Client: The target is a DUF2141 domain-containing protein from Haliscomenobacter.

Target sequence: MNFLLIFLFPLFQTEQSGLLQVKVTNVQEHKGSIRMAVYNHEKSFPSESHSFRGGVLSLAPGIAHTLSCHNLPFGQYAIAVYQDLNNNGKMDKNGLGIPTEPYAFSNNVRVKWRSPRFGEAAFVFGQARQELVLSLKRWSEY

Starting minibinder: DFFPFFDDDGGSELFLSLSPRRRRRFRRLFRRYVRLAERRNGNPGDEEIEQAAYAAYFAVIED

This is the structural model for those sequences.
Amino acid sequence: MNFLLIFLFPLFQTEQSGLLQVKVTNVQEHKGSIRMAVYNHEKSFPSESHSFRGGVLSLAPGIAHTLSCHNLPFGQYAIAVYQDLNNNGKMDKNGLGIPTEPYAFSNNVRVKWRSPRFGEAAFVFGQARQELVLSLKRWSEY
Amino acid sequence: DFFPFFDDDGGSELFLSLSPRRRRRFRRLFRRYVRLAERRNGNPGDEEIEQAAYAAYFAVIED
Repeated sequence: MNFLLIFLFPLFQTEQSGLLQVKVTNVQEHKGSIRMAVYNHEKSFPSESHSFRGGVLSLAPGIAHTLSCHNLPFGQYAIAVYQDLNNNGKMDKNGLGIPTEPYAFSNNVRVKWRSPRFGEAAFVFGQARQELVLSLKRWSEY
Repeated sequence: DFFPFFDDDGGSELFLSLSPRRRRRFRRLFRRYVRLAERRNGNPGDEEIEQAAYAAYFAVIED
């Protein structure tokens, strides 16, 4: 009679991952691509080369401006997005490193004279399906 | 304490060559020059911002 063992199997099965959808607004005239980086700790944020996951959405007429991150483990994250206007695969910057393409961070953090902190952009992902809305701005608009 | 544009991208090499003291001076001057441009022209474009950044850079390396 192993009633207790049968009962314990169902209790330990939980969802630990889900679908994150990132809707991007204020997108410029279907030019280029939207690039997304997902960060899971402060040390990597917001480096383009050290993200936990990435995503790219090529823009065209009729394409919804939503990027999907499938099977994302539940946890705390920050997100950066930008519009790669010329499809060169990177955030374009001038000779002193100032962005020349529109971008946004999760929580729509508004910082201009410093890097955003992970804690400001951080959100908890803990549902089977969750949506964020990020609005692109040029550096001059922050 | 970074601007988003001071990562390991090649476009920030000039700023990264500055000492910490010169970086603080650069940020102060650059902010001042951008605010002056905003008062004259409203929302400055990418070229005006780049000109302000180089003006601040050259001001800090001359001393």

Consultant: Nothing here is measured; all structures and effects on binding are computed predictions.

Client: What does the binder swap R31A do to complex formation?

Consultant: Complex formation is predicted to be strongly disfavoured. R31, in the binder's second helix, lies against the target's W113, and with alanine the binder finds no reliable placement. Arginine's long side chain probably covers the indole ring as a methyl cannot. The starting design remains the template, the best so far, on which the next variant is built.

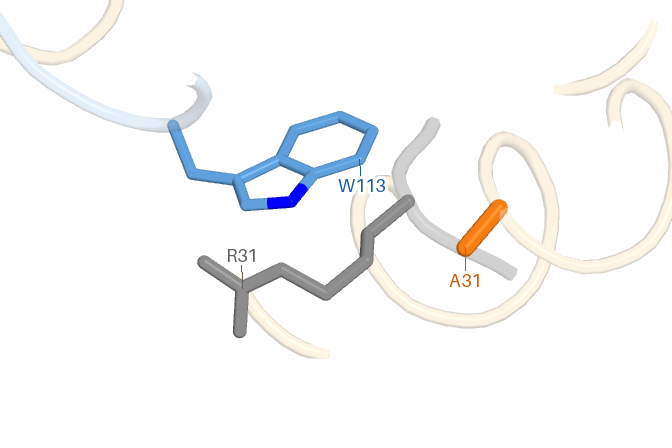
R31A beside target W113, with the old side chain gray, the new one orange and target residues blue. Throughout, dashed lines are the polar contacts of just the one model drawn; a bond that most other predictions lack is treated as absent in the text.

Client: Does F2K strengthen the binder's hold?

Consultant: No, predicted binding gets weaker, and the bound arrangement becomes uncertain. F2, in the binder's opening loop, has no consistent partner in this template, so contacts don't explain the loss. The swap is dropped.

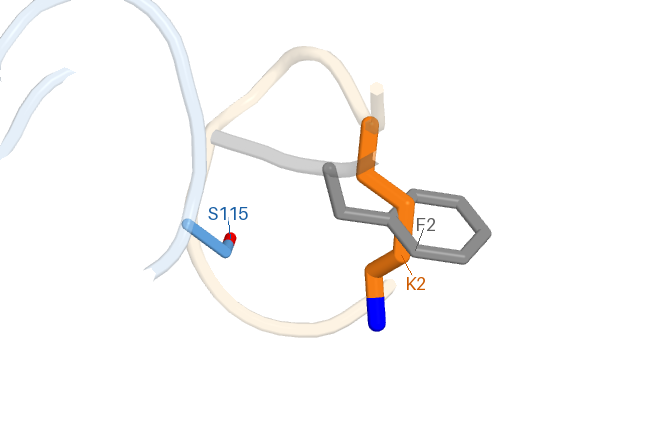
F2K near target S115.

Client: Does F5P/N43I weaken binding?

Consultant: No, it is predicted to strengthen it, and this variant becomes the template. In the opening loop, F5 rests on target I98 and P99, whereas proline only grazes P99. In the loop before helix 3, isoleucine gives up asparagine's hydrogen bond to target S140 but still lies against it. A stiffer loop or better nonpolar packing may help, though neither swap can be credited alone.

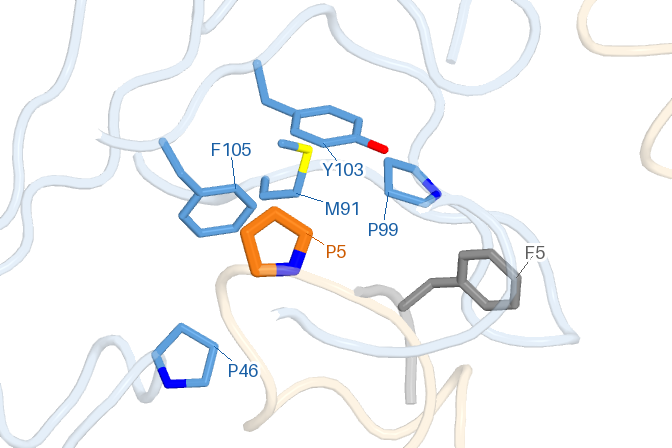
F5P near target M91, P99, Y103 and F105, with the old binder overlaid on the new pose.

Client: Does A53S impair binding?

Consultant: No, it improves predicted binding and joins the template. This helix 3 position keeps its contact with target L96 and adds a hydrogen bond to target N94. Serine seems small enough to fit while offering a hydroxyl to the nearby amide.

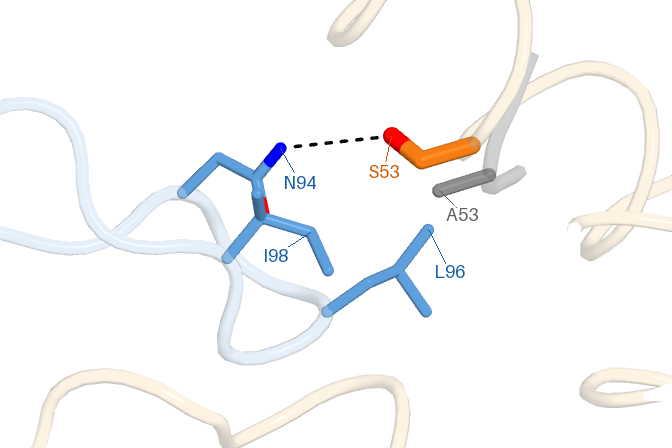
A53S with target N94, L96 and I98.

Client: Could P4L boost binding?

Consultant: No, binding is expected to stay level. In the opening loop, proline contacts target G97, while leucine reaches target P99, R114, S115 and W139 and hydrogen-bonds to S115 through its backbone. Binder F2 and F3 gain contacts too. Losing proline's rigidity may offset all this, and the template keeps P4.

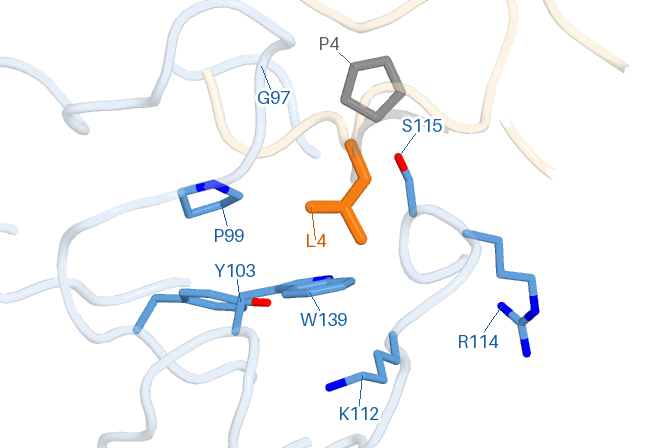
P4L among target G97, P99, R114, S115 and W139.

Client: Would the I43H variant be a stronger or a weaker candidate?

Consultant: Weaker, the predictions suggest, so I43 stays. Isoleucine sits against target S140 and E141. Histidine keeps the E141 contact and hydrogen-bonds to the S140 backbone, but that apparently fails to replace the fit of a branched, nonpolar side chain.

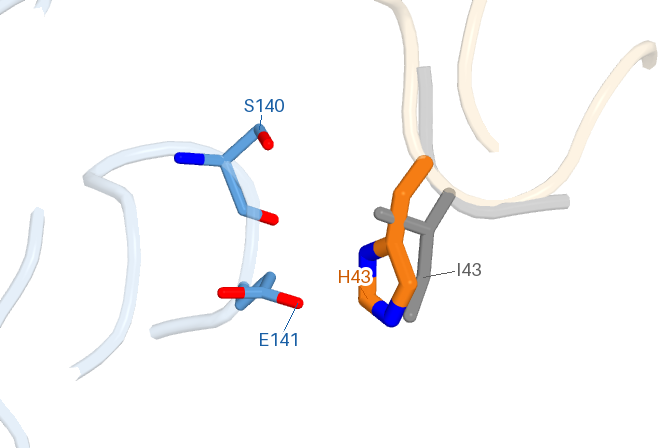
I43H beside target S140 and E141.

Client: How does V60A affect complex formation?

Consultant: It is predicted to leave it essentially unaffected. Neither side chain at this helix 3 position consistently meets the target, which probably explains the tolerance. Binder D7 gains a hydrogen bond to the target's S115 backbone without evident benefit, and the template is unchanged.

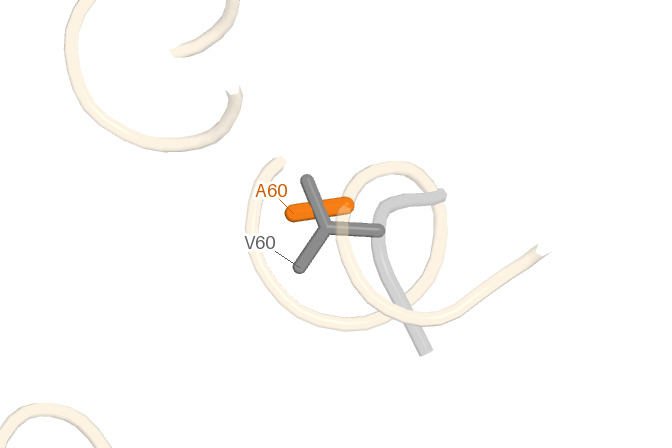
V60A, with no target residue near enough to draw.

Client: Does E13P/E50F strengthen the hold on the target?

Consultant: No, modelled binding gets much weaker, and the pair is discarded. E13, in helix 1, makes a backbone-to-backbone hydrogen bond with target G95, which proline hardly touches. Proline lacks an amide hydrogen and restricts the backbone, so it is a plausible culprit, though not an isolated one. In helix 3, E50 only brushes target N94, and F50 finds no lasting partner.

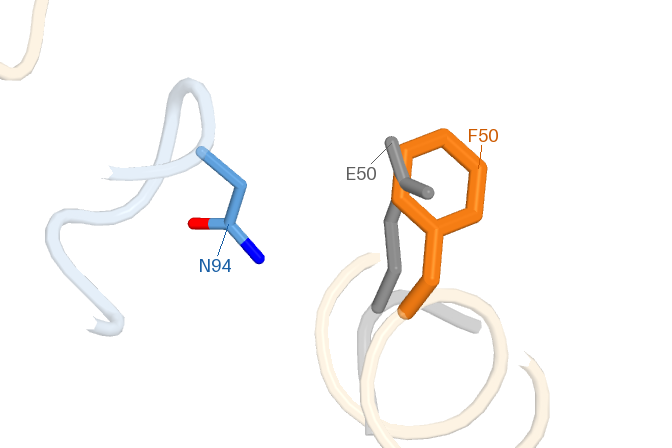
E50F near target N94.

Client: Does G11D/I43R/A52L/S53A weaken binding?

Consultant: Yes, severely in the prediction, and the binder shifts position. Loop residue G11 skims target residues 93 to 97; aspartate forms a salt bridge with target K90 but approaches the like-charged D92. R43 trades packing on target S140 for a hydrogen bond to the E141 backbone, and nears the target's positive R110. A53 loses the bond to target N94, while position 52 stays out of contact. Binder P44 also loses its backbone bond to S140, although F3 and D46 gain contacts. Repulsion and lost hydrogen bonds may both contribute. The template stands.

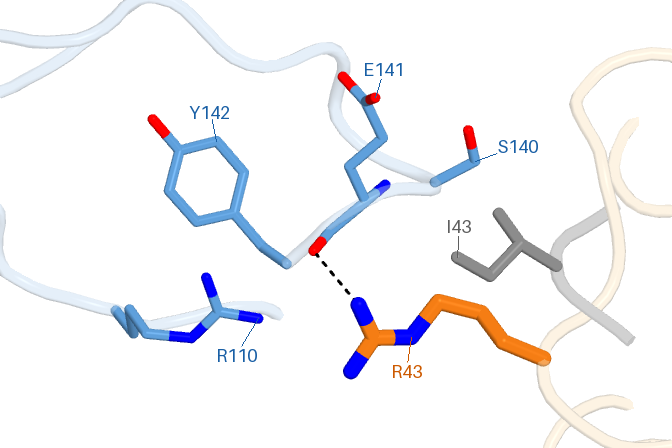
I43R with target R110, S140, E141 and Y142.

Client: Does D1S/F3Y/P4F/I43P impair binding?

Consultant: Yes, predicted binding is impaired, so none is kept. S1 contacts target E48, replacing D1's packing on target R114 and salt bridge to R117. F3 lies on target I98 and W113, whereas tyrosine makes only glancing contacts elsewhere. P43 scarcely reaches target S140. F4 spreads over target P99, Y103, R114, S115 and W139, but apparently cannot make up for the losses.

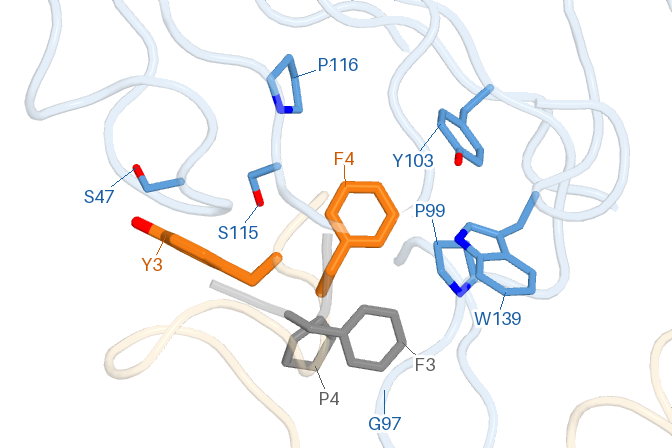
P4F and F3Y among target G97, P99, Y103, S115 and W139.

Client: Could F2V/F6M boost binding?

Consultant: No, it is expected to reduce it, and the template stays. F2 now has a backbone hydrogen bond with target S115, which valine preserves. F6, in the same loop, nestles among target M91, P99, Y103 and F105. Methionine keeps M91 and F105 but exchanges the others for A80 and Y82, adding a backbone bond to target K93. The missing ring may be the cost, though the swaps come together.

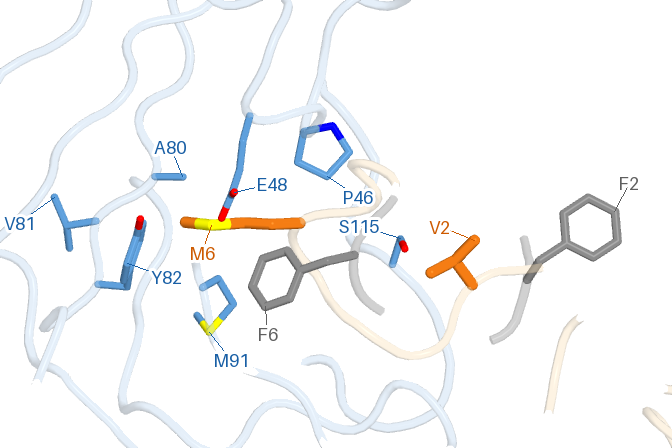
F6M and F2V near target A80, Y82, M91 and S115.

Client: Would S12Y/F15Q make a stronger or a weaker candidate?

Consultant: Much weaker, by prediction, so it is set aside. Loop residue S12 lightly touches target K93, N94, G95 and G97, while tyrosine settles on G97. In helix 1, F15 covers target L96 and shares a backbone hydrogen bond with G95; glutamine still touches L96 but bonds to its backbone instead. Added bulk at 12 or polarity at 15 may disturb the fit around this target loop, despite new contacts from binder F2, P4 and P5.

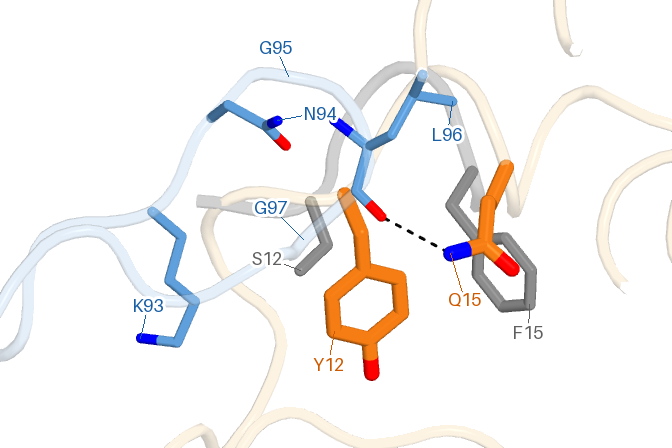
S12Y and F15Q along target K93, N94, G95, L96 and G97.

Client: What is the outcome of F6V for complex formation?

Consultant: It is predicted to be heavily disfavoured, so F6 stays. Valine leaves the target's M91, P99, Y103 and F105 patch, and the binder shifts, with V6 against target Y82 and backbone-bonded to E48. Being hydrophobic seems insufficient here without phenylalanine's reach and flat face.

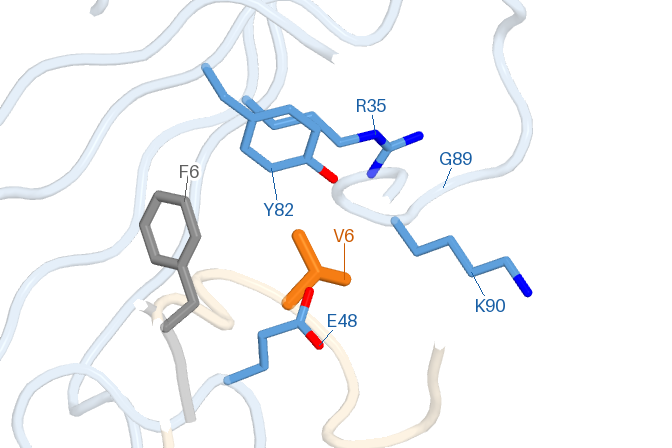
F6V near target E48 and Y82, with the old binder overlaid on the new pose.

Client: Does D1S/P5L/D9E/F26Y strengthen the binder's grip?

Consultant: No, computed binding gets far weaker, and the template is retained. S1 again gives up the salt bridge to target R117. P5 here rests on target P99 and bonds through its backbone to S115, whereas leucine lies on I98. E9 escapes D9's closeness to the like-charged target E48, Y26 in helix 2 keeps touching target L96, and binder F3 and P4 gain contacts. A looser opening loop or a hydroxyl beside leucine could be responsible, but the effects cannot be separated.

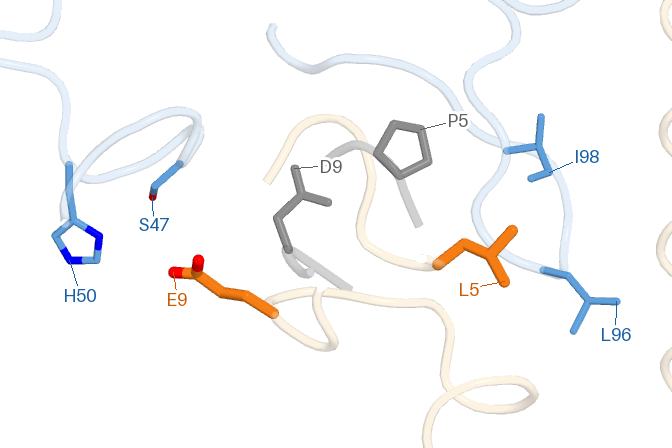
P5L and D9E near target S47, H50, L96 and I98, with the old binder overlaid on the new pose.

Client: Does F6D weaken binding?

Consultant: Yes, it is predicted to, and it is not adopted. Aspartate only skims target E48, M91 and K93, abandoning phenylalanine's hydrophobic patch. New contacts from binder F2 and G11 don't compensate. Together with valine and methionine, this suggests that the site prefers a large aromatic side chain.

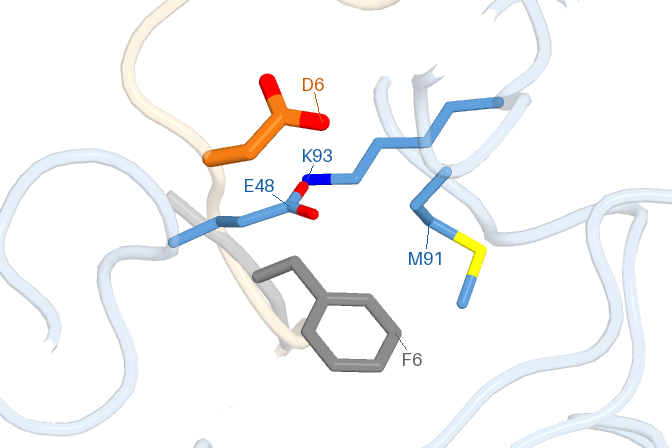
F6D near target E48, M91 and K93, with the old binder overlaid on the new pose.

Client: Does F2K/P4L/F15Y/E50F impair binding?

Consultant: No, it improves modelled binding, and all four swaps enter the template. K2 lies against target S115 in place of F2's backbone bond. L4 keeps target G97, adds I98 and W139, and makes its own backbone bond to S115. Y15 preserves the contacts with target G95 and L96. F50 covers target I98 and T100, where glutamate merely brushed N94. Binder F3 and P5 gain contacts, while I43 loses target S140.

Earlier, F2K is unfavourable alone, P4L is neutral and E50F belongs to a much poorer pair, so context appears to matter. L4 and F50 may jointly enclose I98, but no variant isolates the cause.

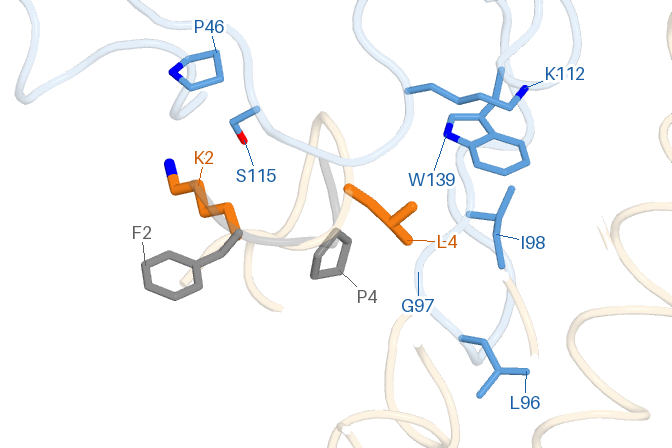
P4L and F2K near target G97, I98, S115 and W139.

Client: Could V34I/I43N boost binding?

Consultant: No, it is expected to reduce it sharply, so the template holds. V34, in helix 2, touches target W113 and W139, while isoleucine keeps only W113. N43 contacts target S140 instead of E141. The binder also loses E38's salt bridge to target K112, P44's backbone bond to S140 and F50's contact with I98. The extra methyl may push the helix outward, though the loop swap could contribute too.

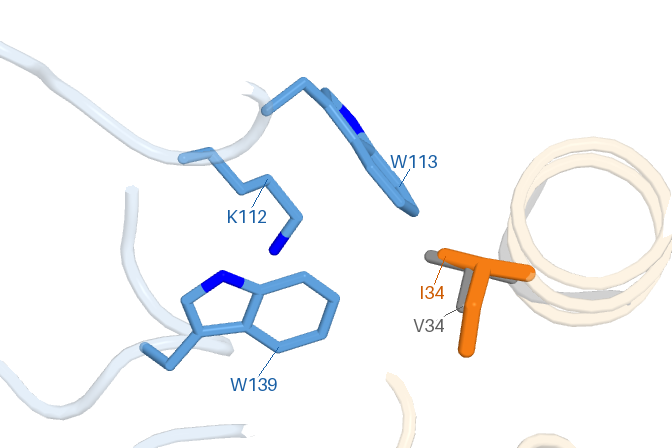
V34I beside target K112, W113 and W139.

Client: Which design comes out best overall?

Consultant: The one carrying F2K/P4L/F5P/F15Y/N43I/E50F/A53S. It is predicted to bind far better than the start, with a confidently modelled interface.

Final sequence: DKFLPFDDDGGSELYLSLSPRRRRRFRRLFRRYVRLAERRNGIPGDEEIFQASYAAYFAVIED

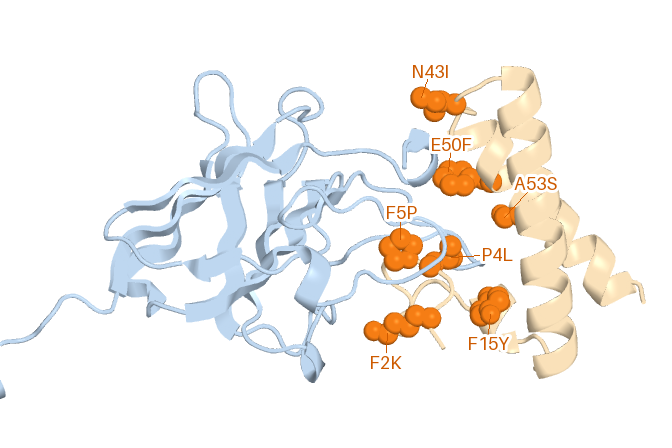
The final complex, with the target pale blue, the binder pale orange and side chains that differ from the start as orange spheres.

Client: What does this target want from a binder?

Consultant: The predictions favour broad nonpolar coverage with a few well-placed polar links. Single swaps give the clearest support for an aromatic F6 against target M91, Y103 and F105, a long R31 over target W113, a small hydrogen-bonding S53 beside target N94, and isoleucine over histidine at binder position 43.

In the modelled complex, binder L14, Y15, F26, Y54 and Y57 surround target L96, while the backbone of binder residues 13 to 15 bonds to target G95. Binder F3, L4, P5, F30, V34, I49 and F50 cover the surface formed by target I98, W113 and W139. Acidic binder residues E38 and D46 pair with target K112 and R138.

The predictions argue against shortening binder positions 6 or 31. Less certainly, since these swaps come in groups, they discourage proline at 13, extra bulk at 12 or 34, glutamine at 15 and charges placed beside like charges. Extra contacts alone promise no gain, so each swap is best judged alongside its neighbours.